Scientist: A tyrosine flanked by leucine and arginine side chains marks this site on an ANTAR domain-containing protein from Alphaproteobacteria. The target sequence is: MTATLKRILNDLRQAKILVIHPKDEDGAALVDHLRRLGCEVRAAWPPPASIPGDIDTVFVQVGEAPTDAMVSLIEGANAAVVAIVTYESPTSIKAIIDLNAHGVITKPLRQLGVLTQFALARYRYGYEGRLANKVRKLEDTLKGRRTIEKAVKVLVEMNGVDEETAYKLIRDQATSKRVALVSVADGILAAQEAMRTFGFGISAQAGQKQPSGR

The starting 63-residue minibinder is: NDEEEREEEEFLRGLLEWLRSLMEDGTDPADLRALAAAFREPIENSDNEDIRREFEEIVAQIQ

A model of the two together, with the target as the first chain:
């Protein structure tokens, strides 16, 4: 066994598994197989009201028409989901989709097929999490860029400098204070808002009338 | 990040080694093709050209 395959099997052994399957020979065989791999396995039937927070992998027997309760139970899990189906049919495929299953095993349960879909389901679940994090980071970056762009425009309007110079001013201030660019930009926008509240405006227009009062 | 990419590549290389180990053990070619089909999606999504190329070389060796 090579070092990289051994790492896959060791990662699987770290799994905390809940098996939601009728109490029959197939369910017992699945639980026994997973325990022989070294995994911590709990079994439940009927499906519990909630999935314990320490469970990271769920094997669930899928009927032709899963209840709304089962869909909600699985949707609430922070876990990789392997659906167990007896036959591949349009109804069971719809159930797999509704459960957002990360892996599918078909009866009769074969040890190699179980192990394969177990590993792939955990990989797919992890990939979804990494992708969600990347999207969140990109969204945060876009928000920060928009904030900085607004602050640049404020400096151009107030100080009469070009955008490149305004950006350099923000960067130099961020470096000097050892803070993020967006923090400096937020400060500039907050200062602009305060000035607008007190009635100051940018007097770039020719012919602003002189106040007649004293 | 680099650490997440390294971990992903290690998993994918583990899948390749798994498939090779089963081939060396004399696993039925039909079962090997089913496993290769199951592994294809995560391997094809990889940015690592060497992993994708090695996978296709392994698949080509299945009878």
């Amino acid at each position: 066994m090579t070092a990289t395959l051994k790492r896959i099997l060791n990662d699987l052994r770290q799994a905390k598994i809940l098996v939601i399957h009728p109490k029959d020979e197939d369910g017992a065989a699945l639980v026994d197989h997973l325990r022989r791999l070294g995994c911590e396995v709990r079994a439940a039937w009927p499906p519990p009201a909630s999935i314990p927070g320490d469970i990271d992998t769920v094997f669930v027997q899928v009927g032709e028409a899963p209840t709304d309760a089962m869909v909600s139970l699985i949707e609430g899990a922070n876990a990789a989901v392997v659906a167990i189906v007896t036959y591949e049919s349009p109804t069971s495929i719809k159930a797999i989709i509704d459960l957002n299953a990360h892996g599918v095993i078909t009866k009769p349960l074969r040890q190699l097929g179980v192990l394969t879909q177990f590993a792939l389901a955990r990989y797919r679940y992890g990939y979804e999490g990494r992708l969600a994090n990347k999207v969140r980071k990109l969204e945060d970056t876009l928000k920060g860029r928009r904030t900085i762009e607004k602050a640049v425009k404020v400096l151009v309007e107030m100080n009469g400098v070009d955008e490149e110079t305004a950006y350099k001013l923000i960067r130099d201030q961020a470096t000097s204070k050892r803070v993020a660019l967006v923090s400096v930009a937020d400060g500039i926008l907050a200062a602009q808002e305060a000035m607008r509240t007190f009635g100051f405006g940018i007097s770039a227009q020719a012919g602003q009338k002189q106040p007649s009062g004293r | 990040n680099d650490e997440e990419e390294r971990e992903e590549e290690e998993f994918l290389r583990g899948l390749l080694e798994w498939l090779r180990s089963l081939m060396e053990d004399g696993t039925d070619p039909a079962d090997l093709r089913a496993l290769a089909a199951a592994f294809r999606e995560p391997i094809e999504n990889s940015d690592n050209e060497d992993i994708r190329r090695e996978f296709e070389e392994i698949v080509a060796q299945i009878q």

How do they meet?

Colleague: All structures and binding outcomes here are computed, not measured. The binder's first helix sets Phe11 against that tyrosine, target Tyr123, and Trp18 among target leucines. Its second helix lays Phe39 on target Thr116 and Leu120.

Scientist: Does binding get better or worse with Arg13→Leu, Leu15→Phe and Ala38→Trp in the binder?

Colleague: Far worse, the prediction says, with no reliable pose. Leu15 and Ala38 both graze target Leu120, so larger rings may crowd the interface, though no single edit can be blamed. The start remains the working design.

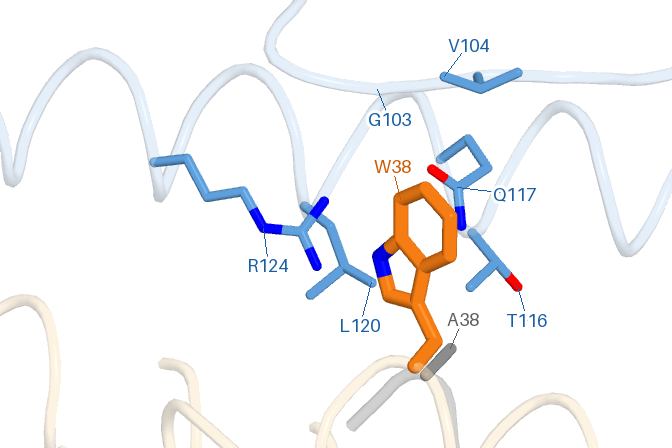
Ala38→Trp overlaid on the earlier pose near target Thr116, Gln117, Leu120 and Arg124, with the old side chain gray, the new orange and target residues blue. In every panel, a dashed line is a polar contact in that particular model; a bond that most other predictions lack is treated as absent in the text.

Scientist: In what direction, if any, would Trp18→Phe move binding?

Colleague: Sharply downward in the model, which cannot place the binder confidently. Trp18 rests against target Leu5, Leu112 and Leu115. Phenylalanine is still aromatic, but presumably too small to span them.

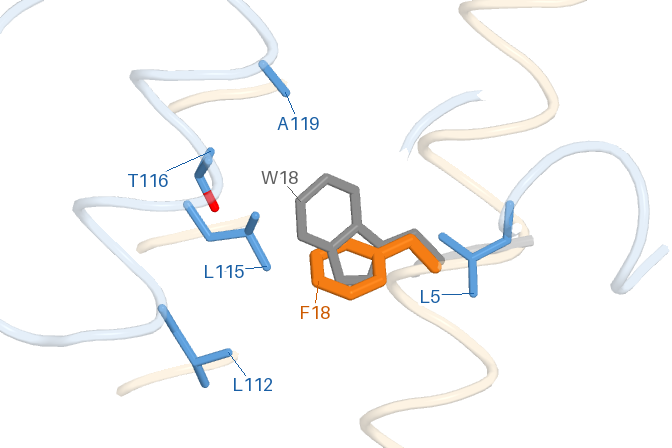
Trp18→Phe among target Leu5, Leu112 and Leu115.

Scientist: How do Phe11→Trp, Glu17→Leu and Pro42→Val change affinity?

Colleague: They are predicted to lower it greatly, leaving no dependable pose. Phe11 and Pro42 both meet target Tyr123, and their replacements may fit it poorly. Leucine also cannot supply Glu17's hydrogen bonds to target Thr2, Thr4 and the Leu5 backbone.

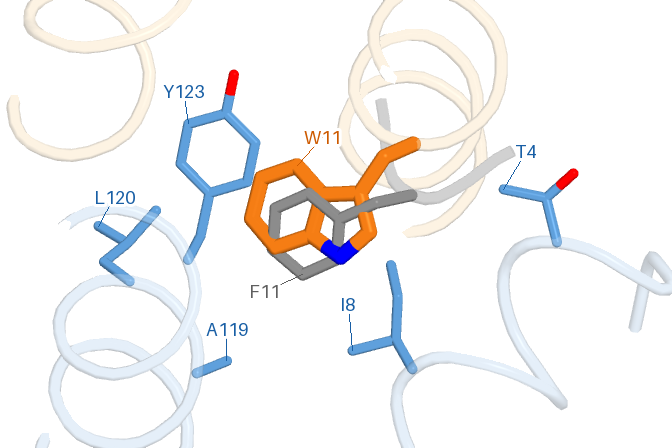
Phe11→Trp near target Ile8, Leu120 and Tyr123.

Scientist: Should Glu8→Lys, Glu17→Thr and Trp18→Ile go forward?

Colleague: No; they seem to undermine predicted binding severely. No clear pose emerges. Losing the Trp18 ring may be explanation enough, although lysine also brings positive charge near target Arg130.

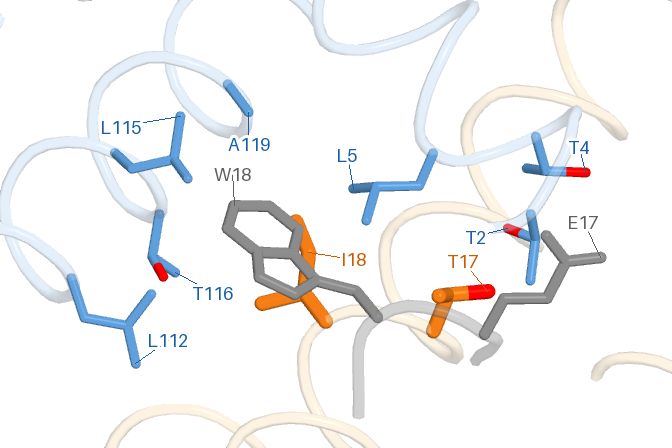
Trp18→Ile and Glu17→Thr near target Thr2, Thr4, Leu5 and Leu112.

Scientist: What is the expected outcome of Arg13→Lys relative to the working design?

Colleague: Likely comparable, so it is not kept. Either positive side chain only brushes target Thr4 from the first helix.

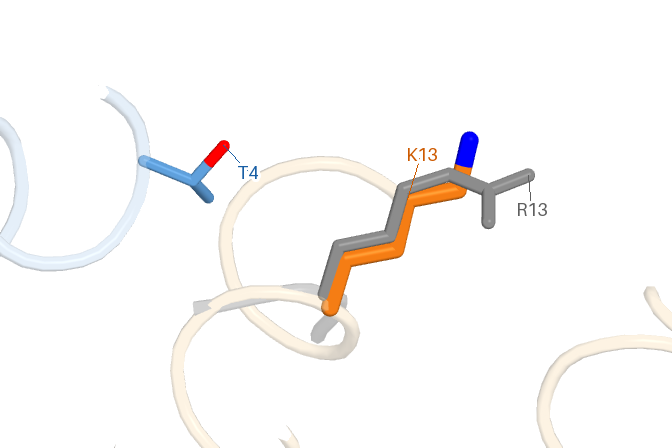
Arg13→Lys beside target Thr4.

Scientist: Is binding better or worse with Glu8→Tyr, Leu35→Tyr and Glu41→Trp?

Colleague: Much worse, most likely, and the modelled pose is uncertain. This step removes Glu41's salt bridge to target Arg124 and puts bulky rings where Glu8 meets target Tyr123 and Leu35 meets target Leu112. Lost charge and crowding could both contribute.

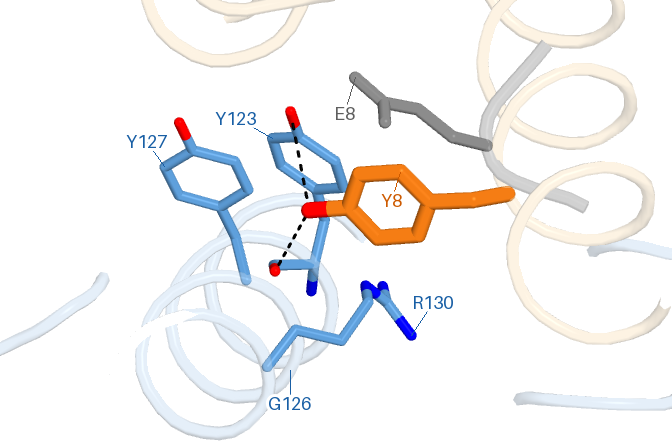
Glu8→Tyr near target Tyr123, Tyr127 and Arg130.

Scientist: Which way, if any, would Glu8→Asp move binding?

Colleague: Upward, by prediction. The shorter acid still lies against target Tyr123 and adds a salt bridge to target Arg130, apparently placing its charge better. Binder Phe11 also gains contact with target Ala119, and binder Leu12 with Tyr123. Asp8 joins the working design.

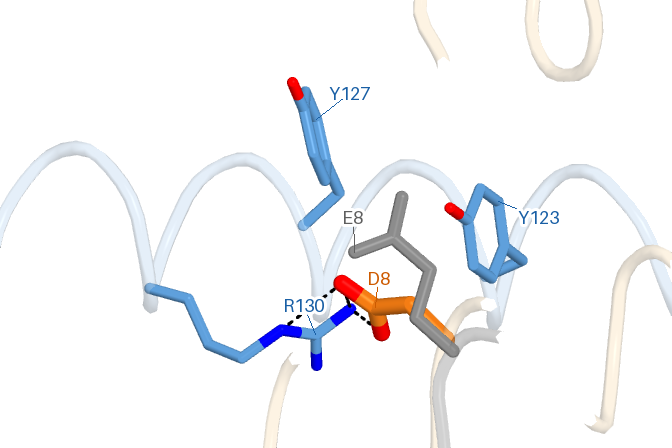
Glu8→Asp beside target Tyr123, Tyr127 and Arg130.

Scientist: What do Gly14→Glu, Glu17→Tyr and Leu35→Pro do to affinity?

Colleague: They probably leave computed affinity unchanged. Glu14 adds a salt bridge to target Arg7, but Tyr17 loses the hydrogen bond to target Thr4, and binder Leu12 and Pro42 come off target Tyr123. Gains and losses may cancel, and none of these edits is kept.

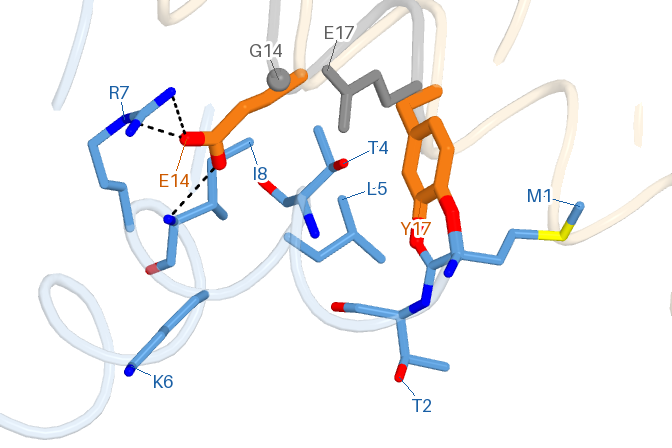
Gly14→Glu and Glu17→Tyr near target Thr4, Leu5, Arg7 and Ile8.

Scientist: Should Leu12→His, Leu15→Gln and Asp31→Gln be adopted?

Colleague: No; predicted binding falls steeply, without a trustworthy pose. Polar groups replace leucines near target Tyr123 and Leu120, and neutral Gln31 cannot keep the salt bridge to target Arg110. Any of these could hurt.

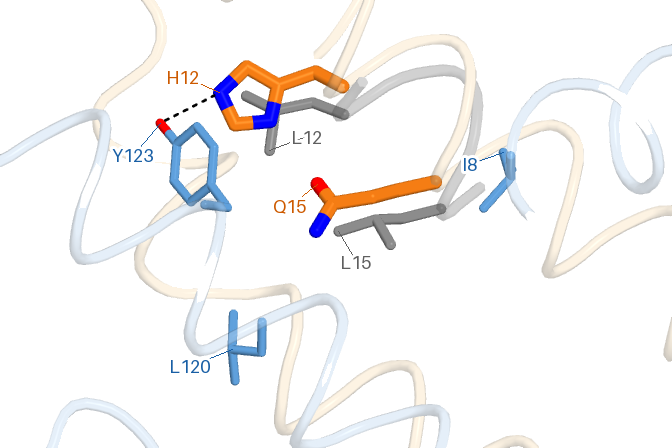
Leu15→Gln and Leu12→His near target Ile8, Leu120 and Tyr123.

Scientist: How are Glu17→Asp, Asp31→Glu and Asn45→Ile expected to compare with the working design?

Colleague: Likely improved, and all three are carried forward. Asp17 hydrogen-bonds to target Thr2 as well as Thr4. On the second helix, Ile45 gives target Tyr127 a nonpolar partner where asparagine hardly reaches. These gains may outweigh losing position 31's salt bridge and Leu35's contact with target Leu112, but the credit cannot be divided.

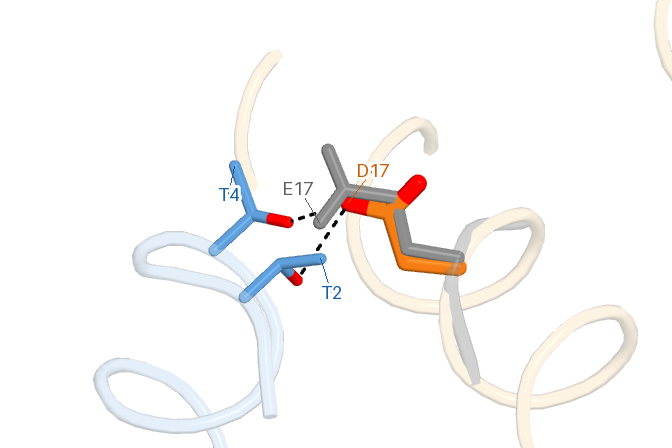
Glu17→Asp beside target Thr2 and Thr4.

Scientist: How does Glu4→Val change affinity?

Colleague: It probably lowers it, according to the model. Both residues lie against target Arg130 near the start of the first helix, but valine is uncharged. That suggests an acid helps here even without a salt bridge.

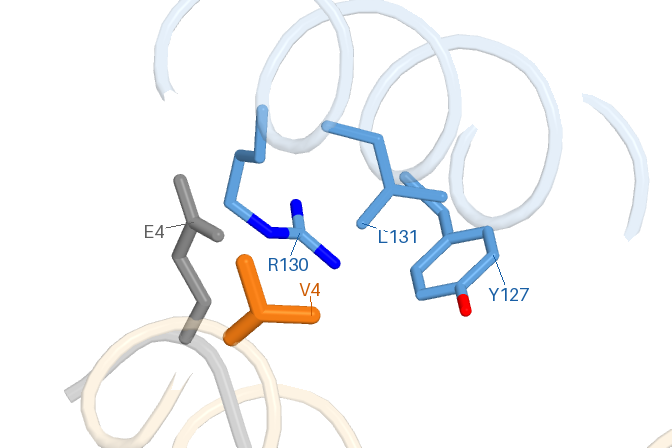
Glu4→Val near target Tyr127, Arg130 and Leu131, with the old binder overlaid on the new pose.

Scientist: Do Phe11→Arg, Leu15→Glu and Leu22→Ser belong in the working design?

Colleague: No; they badly weaken predicted binding, and no convincing pose remains. Phe11 sits among target Ile8, Ala119, Leu120 and Tyr123, with Leu15 alongside, so burying charges there is probably costly. Serine also offers target Leu112 less nonpolar surface than Leu22.

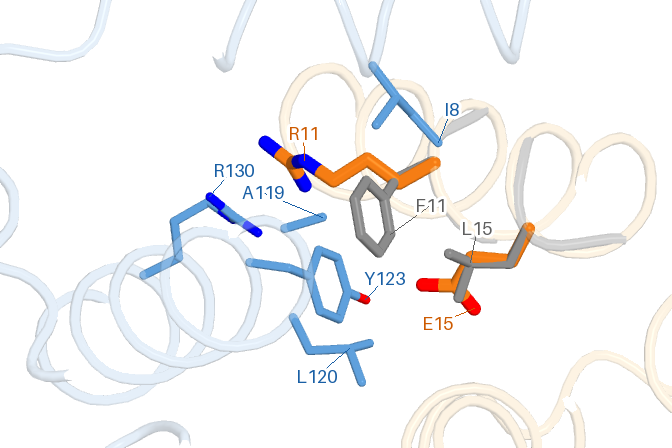
Phe11→Arg and Leu15→Glu overlaid on the earlier pose near target Ile8, Leu120 and Tyr123.

Scientist: What binding outcome is expected from Ala38→Asn?

Colleague: Likely comparable to the working design, so alanine stays. Both residues merely skim target Gln117, Leu120 and Arg124, and the amide finds no steady partner there.

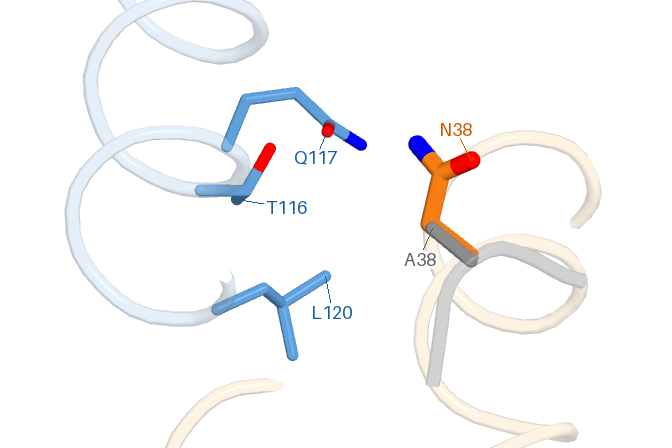
Ala38→Asn near target Thr116, Gln117 and Leu120.

Scientist: Does binding get worse or better with Asp8→His, Ala38→Asn and Glu41→Gln?

Colleague: Far worse, as modelled. His8 hydrogen-bonds to target Tyr123, but the salt bridges from positions 8 and 41 to target Arg130 and Arg124 both vanish. Since Asn38 alone makes little difference, the lost acids are the likelier cause.

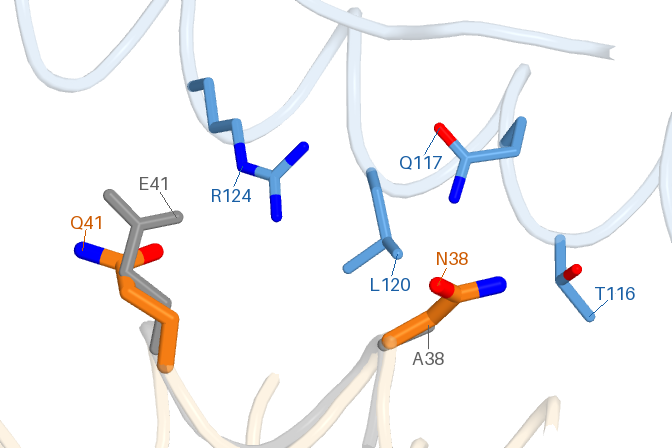
Ala38→Asn and Glu41→Gln near target Gln117, Leu120 and Arg124.

Scientist: In what direction, if any, would Glu4→Ser, Arg13→Val and Phe39→Asn move binding?

Colleague: Steeply downward in the prediction, with the pose unresolved. A small amide probably cannot replace Phe39's ring over target Thr116 and Leu120, and this step also removes an acid beside target Arg130.

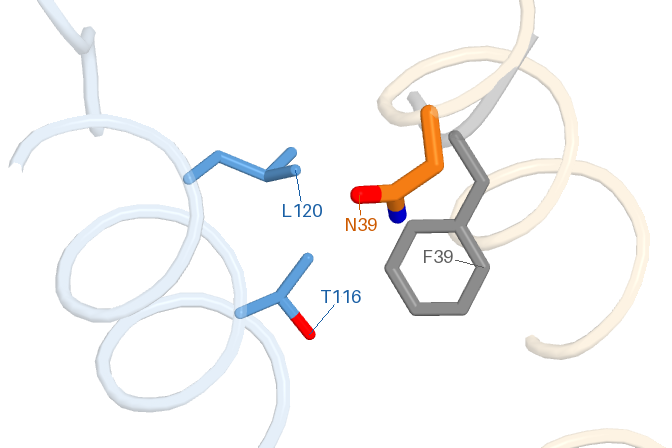
Phe39→Asn overlaid on the earlier pose near target Thr116 and Leu120.

Scientist: How does Leu16→Val affect affinity?

Colleague: It probably leaves predicted affinity unchanged. Neither residue makes lasting contact with the target from this first-helix position, although a few contacts shift elsewhere. Leucine stays.

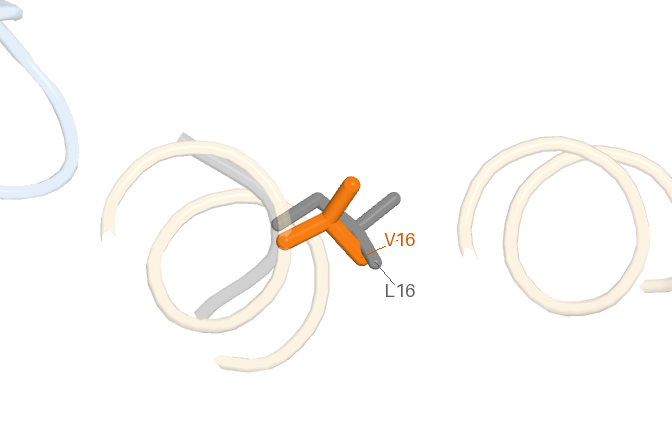
Leu16→Val, with no target residue close enough to draw.

Scientist: Should Glu4→Asp, Glu10→Asp and Pro29→Arg go forward?

Colleague: They are optional; modelled binding seems unaffected, and the working design stands. Asp4 still meets target Arg130, Asp10 preserves the salt bridge to target Arg7, and position 29 stays off the interface. Either acid length appears to serve.

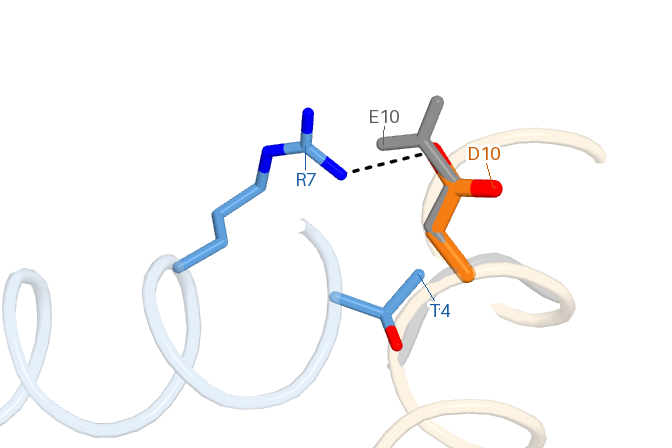
Glu10→Asp near target Thr4 and Arg7.

Scientist: What is expected of Glu4→Asp, Leu35→Gln and Glu41→Gln relative to the working design?

Colleague: Predicted binding is likely improved, and all three are kept. Where Leu35 simply rests on target Thr116, Gln35 hydrogen-bonds to it and also reaches target Leu112. Gln41 trades the salt bridge with target Arg124 for a hydrogen bond, while Asp4 stays against target Arg130. Pairing an amide with the threonine hydroxyl plausibly helps, but no variant isolates it.

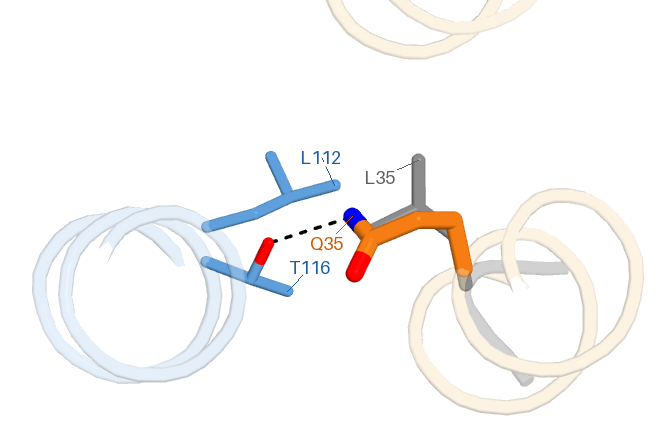
Leu35→Gln beside target Leu112 and Thr116.

Scientist: Which design is best overall?

Colleague: This working design, which has a confidently modelled interface and is predicted to bind far better than the start. It carries Glu4→Asp, Glu8→Asp, Glu17→Asp, Asp31→Glu, Leu35→Gln, Glu41→Gln and Asn45→Ile. Its sequence is: NDEDEREDEEFLRGLLDWLRSLMEDGTDPAELRAQAAAFRQPIEISDNEDIRREFEEIVAQIQ

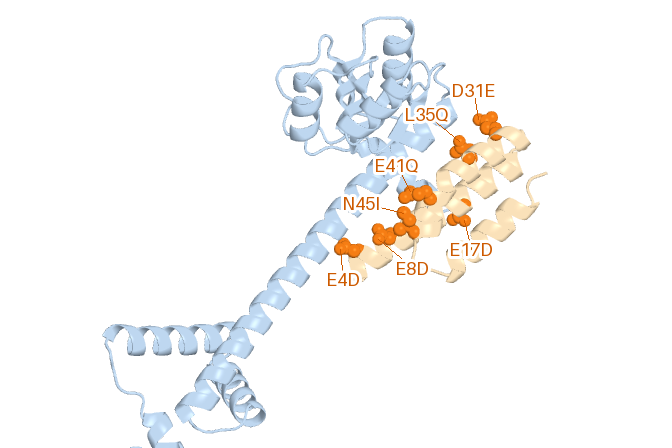
The final complex, with the target pale blue, the binder pale orange and side chains differing from the start as orange spheres.

Scientist: What does this target want from a binder?

Colleague: The predictions favor a nonpolar centre: Trp18 across target Leu5, Leu112 and Leu115, Phe11 between target Ile8 and Tyr123, and Leu15, Leu22 and Phe39 around them. Of these, only Trp18 is tested alone, and even phenylalanine falls far short.

Around that centre, they favor acids at binder positions 4 and 8 facing target Arg130, with aspartate preferred at 8. Grouped edits support Asp17 for target Thr2 and Thr4, Gln35 for target Thr116, and nonpolar Ile45 on target Tyr127. In the best design, Glu31 pairs with target Arg110, while a hydrogen bond from Gln41 appears sufficient for target Arg124.

They argue against shrinking Trp18 or removing the acid at position 4 and, less directly, against putting charged or polar groups in the centre or adding bulky rings beside target Leu120.